Our target was a YkuS family protein from Bacillota.

Target sequence: MNNKIVVENTLNSHIDFLKNSGYDVHKLYQNKNLNNIQSNVYDAIVISSLANTPMSSNNLPNTPIIEAEGKTPEEVYDMIKTNIQ

Starting nanobody: QVQLQESGGGLVQAGGSLRLSCAASERTSSLNTIGWFRQGPGKEREFAAAILPRLGLTYYADSVKGRFTISRDNDKNTVYLQMNSLKPDDTAVYYCAARKSDVIRIGTKPSYYDYWGQGTQVTVSS

In silico complex, binder last:
Amino acid sequence: MNNKIVVENTLNSHIDFLKNSGYDVHKLYQNKNLNNIQSNVYDAIVISSLANTPMSSNNLPNTPIIEAEGKTPEEVYDMIKTNIQ
Amino acid sequence: QVQLQESGGGLVQAGGSLRLSCAASERTSSLNTIGWFRQGPGKEREFAAAILPRLGLTYYADSVKGRFTISRDNDKNTVYLQMNSLKPDDTAVYYCAARKSDVIRIGTKPSYYDYWGQGTQVTVSS
């Protein structure tokens, strides 16, 4: 596993927590499409809500997606760990 | 515990159509992913199509793209697979599968899915 994750740039507290937890956090900016995220590079993609995230097609990336809305940074961290292993 | 029940299988001539149904024992919007797999004679179970019922997002295997359409009716807790332009190679037992998880993932391998129906036979004659 690469310990690399993509996190929506607006999720400041989650970004801080995940960086402090040892993840290499790459930011997803609001105008970027999820379909452009390279397969097999990242362990997870963390966004606020999939309903509000731009997608150019019905094809989801192969990388696991975690919606952070209503979740603490600790909860998101645990979801990432559960899915990587 | 999610229970899934397939229906709508049968015998159809090549070029024909069938509509499969997968009824779920709980709200489809609370499931992460519902997918269809198929197993032809002497073959391994292979991915056909999937839907994220909450958002209506869909994904298809290349072998069925353009011919099959997955859809859902969240009020009836049911997912459908509309199969058009059927070919003899589409002959298989079709399985509905579901993943109940907070993490969104489209898995094309059977191991990604937690719950399975019993299957419905589709036979396409030449």
């Amino acid at each position: 596993m690469n310990n690399k994750i993509v996190v929506e740039n607006t999720l400041n507290s989650h970004i801080d927590f995940l960086k402090n937890s040892g993840y290499d956090v790459h930011k997803l900016y609001q105008n970027k499409n999820l379909n452009n995220i390279q397969s097999n590079v990242y362990d997870a993609i963390v966004i606020s809500s999939l309903a509000n995230t731009p997608m150019s097609s019905n094809n989801l990336p192969n990388t696991p997606i975690i919606e952070a809305e209503g979740k603490t940074p600790e909860e998101v961290y645990d979801m990432i760990k559960t899915n990587i292993q | 515990q999610v229970q899934l029940q397939e229906s709508g299988g049968g015998l159809v001539q090549a070029g024909g159509s069938l509509r499969l149904s997968c009824a779920a024992s709980e709200r489809t919007s609370s499931l992460n992913t519902i997918g269809w797999f198929r197993q032809g004679p002497g073959k391994e179970r292979e991915f056909a199509a999937a839907i994220l019922p909450r958002l209506g997002l869909t994904y298809y295997a290349d072998s069925v793209k353009g011919r099959f359409t997955i859809s859902r009716d969240n009020d009836k807790n049911t997912v459908y697979l509309q199969m058009n332009s059927l070919k003899p190679d589409d002959t298989a037992v079709y399985y509905c599968a579901a993943r109940k998880s907070d993490v969104i993932r489209i898995g094309t391998k059977p191991s990604y899915y937690d719950y399975w129906g019993q299957g419905t036979q589709v036979t396409v004659s030449s």

Every structure and binding outcome here was predicted by computation rather than measured.

We began with L55Y/T58I/I104S/I106L, and predicted affinity fell. In the starting nanobody's CDR2, L55 rested against target L50 and A51, and T58 hydrogen-bonded to target N58. In CDR3, I106 touched target L60, while I104 packed against target L50, I65 and E67 and made a backbone hydrogen bond with I65. The new design could not be placed reliably. A small, polar serine may have suited that largely greasy spot poorly, but we could not single it out.

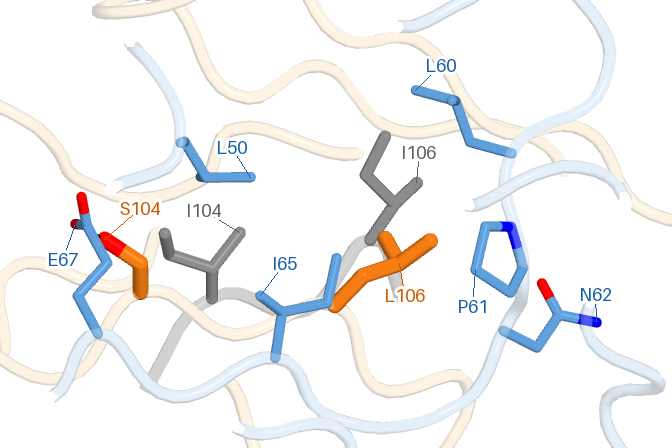
I104S and I106L near target L50, L60, I65 and E67, with old side chains in gray, new ones in orange and target residues in blue. The close-ups each come from a single predicted structure, whose polar contacts are dashed; the text follows the consensus of the predictions, so the two can differ.

The starting nanobody remained our incumbent, the design to beat, and against it T58R/V103Y/I104M/I106V gave a large predicted loss. V103, in CDR3, had nestled among target P64, I66, M79 and N83. Tyrosine might have crowded that site, though without a dependable model of the complex this was only a guess.

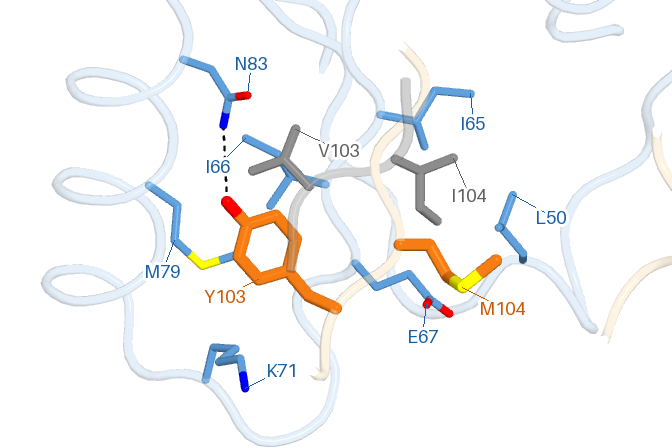
I104M and V103Y, with target L50, I65, I66, E67, M79 and N83.

What about V103I alone? It was predicted to be neutral. Isoleucine, one carbon larger and still branched near the backbone, met the same target residues as valine. Binder L57 also picked up a contact with target N58, but the incumbent stayed.

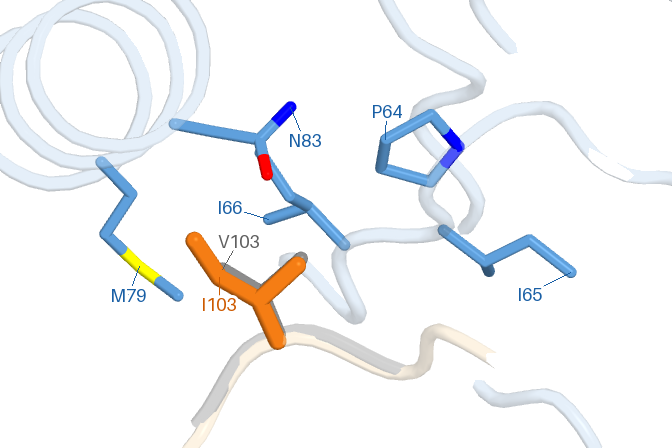
V103I among target P64, I66, M79 and N83.

Next came T58D/R105N, which was predicted to weaken binding greatly. It replaced the threonine bonded to target N58 and a CDR3 arginine that lay against target P64. Both changes made the binder more negative, but no trustworthy pose emerged to tell us whether charge or lost contacts mattered.

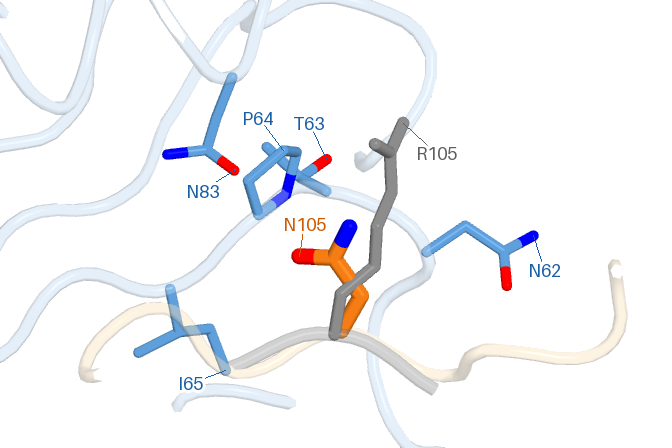
R105N beside target N62, T63, P64 and N83.

With R54K/D102E/I104V/R105T, predicted affinity decreased sharply. R54, in CDR2, had formed a salt bridge with target E67, whereas D102, in CDR3, had only grazed target M79. Most of these changes looked conservative, yet the binder's placement became uncertain. Altering the salt bridge while shortening the packing side chains at 104 and 105 may have been too much at once.

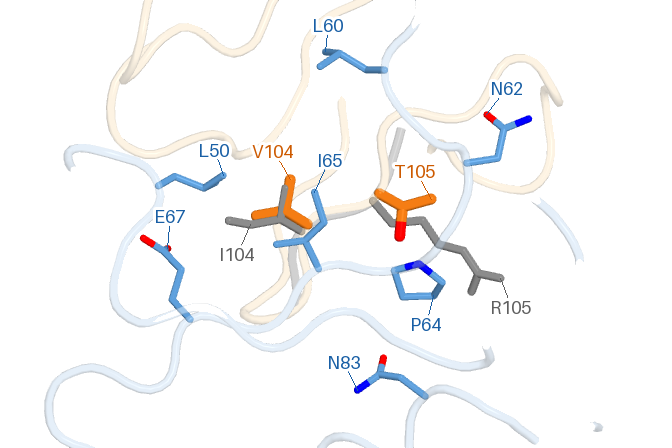
I104V and R105T, with target L50, P64, I65 and E67.

R99Y left predicted affinity about where it was. This CDR3 arginine had merely brushed target N83, and the tyrosine found no lasting contact, so there seemed little at stake. We still had the starting nanobody.

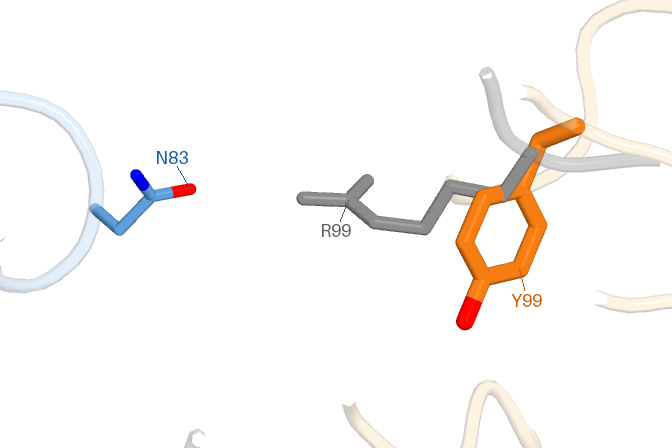
R99Y and target N83.

Then L57Y/I106L produced a predicted gain. In CDR2, L57 had only skimmed the target, whereas the larger tyrosine settled against target M55, and methionine is a common partner for aromatic rings. At binder position 106, leucine traded target L60 for M55, P61 and I65, while binder Y59 took up contact with L60. Both loops now reached the same methionine, which may have improved the packing. We could not divide the credit, and both changes entered the new incumbent.

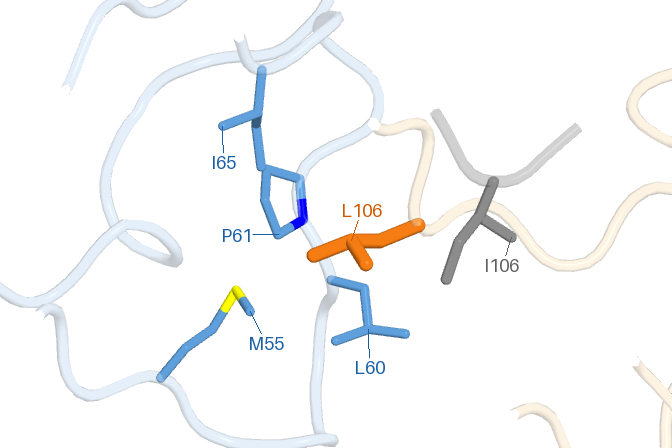
I106L with target M55, L60, P61 and I65.

On that background, R105F was predicted to be neutral and was not kept. The ring spread across target N62, T63 and P64, and binder Y57 added target L50 and N58. However, binder Y59 let go of target L60, and binder L106 of target M55 and P61. The new contacts may simply have offset those given up.

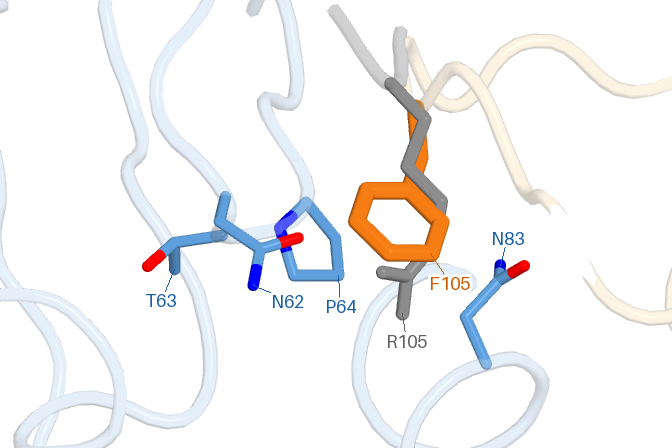
R105F alongside target N62, T63 and P64.

Y57K/R99G was predicted to be deleterious. Lysine made only glancing contact with target L50 and M55, where tyrosine had packed against the methionine, and glycine at 99 had no stable partner. The lost packing was a plausible cause, although glycine could also have loosened CDR3.

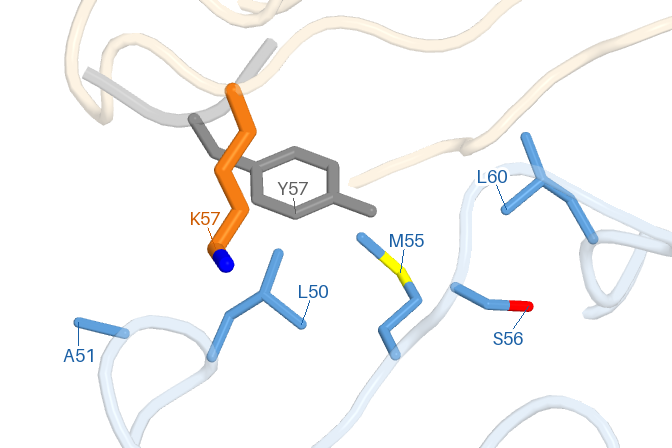
Y57K near target L50, A51, M55 and L60.

The single change L55G lowered predicted affinity. The incumbent's leucine had leaned on target L50, while glycine, with no side chain, scarcely reached target A51. Binder L52 gained contact with target L50, apparently without making up the difference. So this leucine seemed to matter, through its hydrophobic contact or by steadying CDR2.

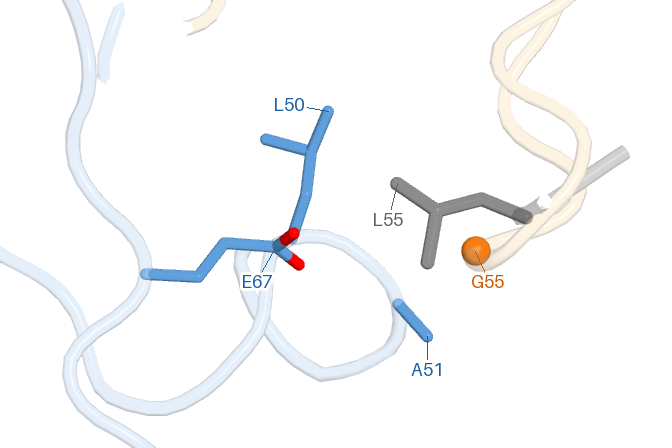
L55G beside target L50, A51 and E67.

For L55V/Y57R/V103L/I104V, the result was a predicted loss. The arginine kept contact with target M55 and hydrogen-bonded to the backbone of target L50, T53 and M55, and L103 kept valine's partners. But binder V55 touched target A51 instead of L50, and binder V104 no longer reached target E67. Perhaps the shorter side chains gave up more than the new hydrogen bonds returned, since such bonds must first displace water.

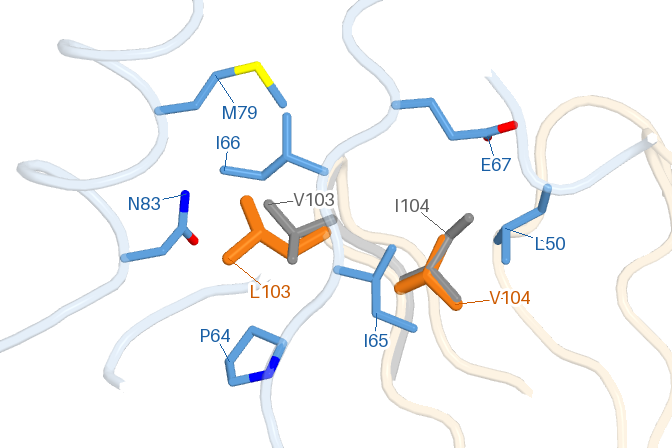
V103L and I104V, with target L50, P64, I65, I66, E67 and N83.

With T28I/L52F/K100R/V103I, predicted affinity rose, and all four changes were carried forward. Binder positions 28, in CDR1, and 100, in CDR3, had no persistent contact before or after. In CDR2, L52 had hardly engaged the target, but phenylalanine packed against target L60. Binder I103 exchanged target P64 for M79, and binder R105 gained a hydrogen bond to target N83, although binder Y59 and L106 lost some packing. Since V103I had earlier been neutral, the new ring was a tempting explanation, but it was never tested alone.

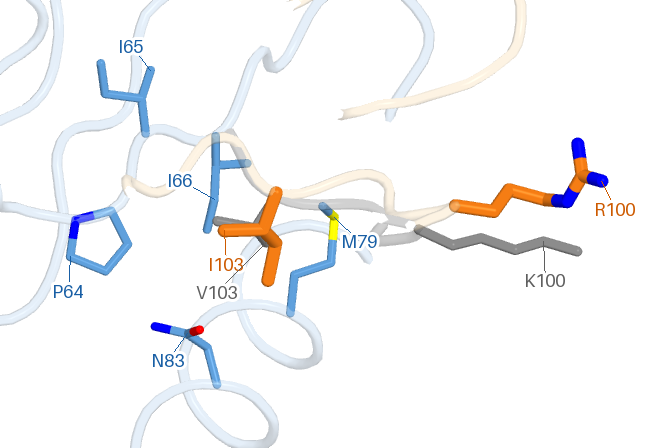
V103I and K100R, with target P64, I66, M79 and N83.

L55D/Y57H brought a steep fall in predicted affinity. In this incumbent, both binder residues lay against target L50, and Y57 also covered target L60. The new design yielded no reliable pose, but a charged aspartate and a smaller, more polar ring were probably poor company for those leucines.

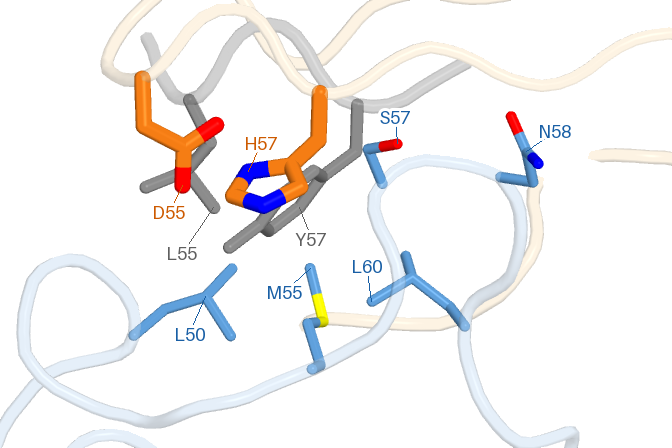
Y57H and L55D near target L50, M55, N58 and L60.

And I104L, which only moved a methyl group? It was predicted to weaken binding severely. Leucine retained the packing against target L50 and I65 and the backbone bond to I65, but lost contact with target E67. Next door, binder R105 lost its hydrogen bond to target N83. Valine had also missed E67, which suggested that this site needed both isoleucine's length and its branching.

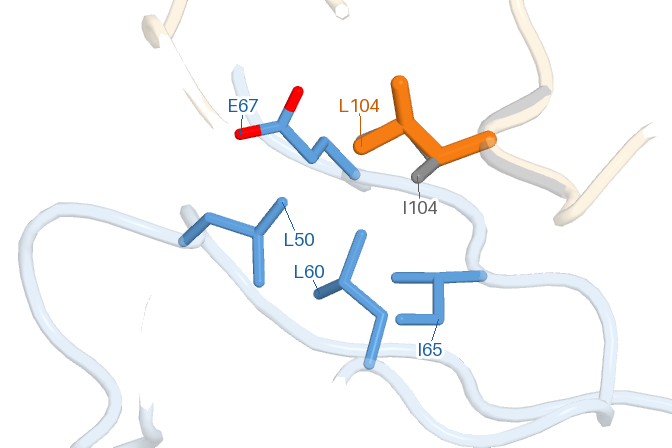
I104L among target L50, L60, I65 and E67.

G107P was predicted to be beneficial and joined the incumbent. Neither residue at this CDR3 position made steady contact with the target, so direct contacts did not explain the result. Elsewhere, binder T58 gained a hydrogen bond to target S57 and a backbone-to-backbone bond with target N58, and binder Y59 came against N58 too, while binder I104 left target L50. Proline restricts the backbone, so it may have held CDR3 in a shape that let CDR2 sit better.

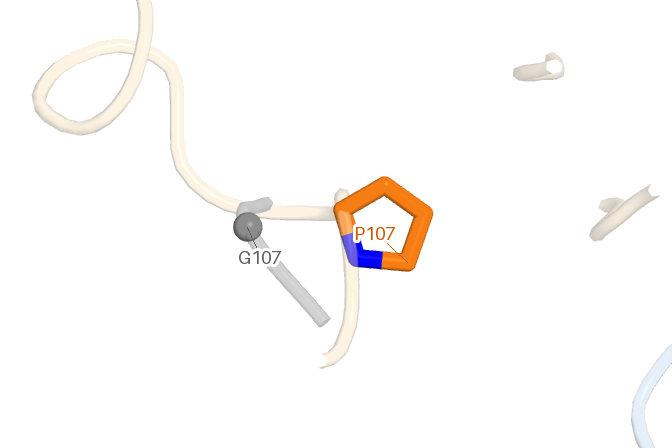
G107P, with no target residue close enough to be drawn.

F52I/R54K led to a large predicted loss. Isoleucine made only faint contact with target L60, where the ring had packed, while lysine preserved the salt bridge to target E67. Binder Y57 lost its packing against target L50 and its bond to the backbone of target T53, and binder T58 lost its bond to target S57. New packing by binder Y57, Y59 and I104 did not appear to compensate. Removing the ring may have unsettled CDR2, though we could not rule out the lysine.

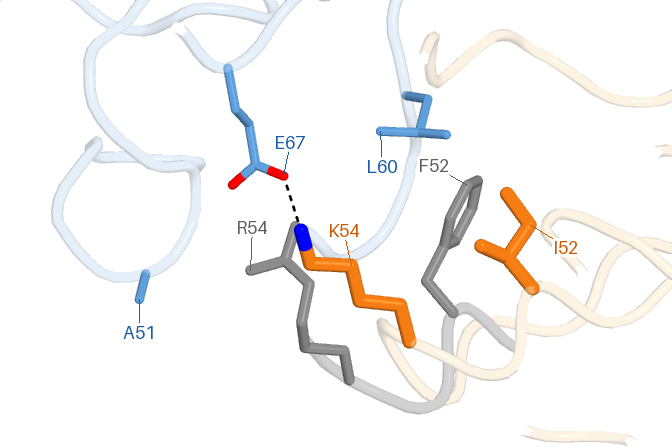
R54K and F52I near target A51, L60 and E67.

The best design overall therefore carried T28I/L52F/L57Y/K100R/V103I/I106L/G107P, with a large predicted gain over the starting nanobody.

Final sequence: QVQLQESGGGLVQAGGSLRLSCAASERISSLNTIGWFRQGPGKEREFAAAIFPRLGYTYYADSVKGRFTISRDNDKNTVYLQMNSLKPDDTAVYYCAARRSDIIRLPTKPSYYDYWGQGTQVTVSS

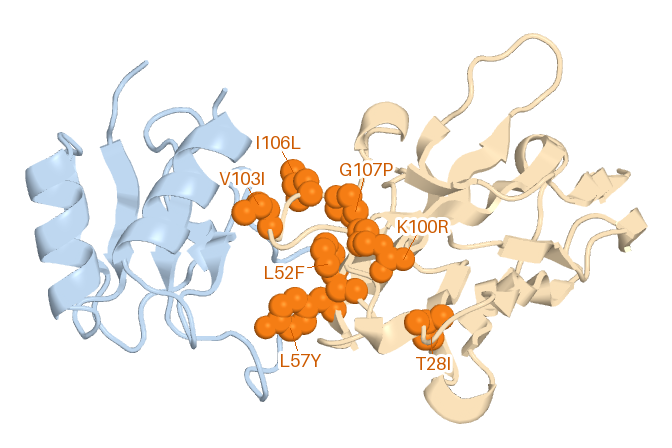
The whole final complex, with the target in pale blue, the binder in pale orange and the side chains that differ from the start as orange spheres.

So what did this target want from a binder? The predictions favored close hydrophobic packing from two loops, supported by backbone hydrogen bonds. In CDR3, they favored isoleucine at 104, bonded to the backbone of target I65 and touching target E67. Position 103 accepted valine or isoleucine against target I66, M79 and N83, and 105 accepted arginine or phenylalanine over target P64. Leucine at 106 ended up against target L60, P61 and N62, and proline was preferred to glycine just after it.

In CDR2, the favored designs had aromatic rings at 52 and 57, covering target L50, M55 and L60 between them, although each arrived with other changes. Binder Y57 also hydrogen-bonded to the target backbone, L55 packed against target L50, and R54 paired with target E67. Binder T58, Y59 and framework Y60 held the target loop at S57 and N58.

The predictions argued most directly against stripping the side chain from binder position 55 or reshaping I104, even to leucine. Less directly, they disfavored designs that put charged residues at binder positions 55, 57 or 58, shortened 105 to a small polar residue, or gave up the rings at 52 and 57.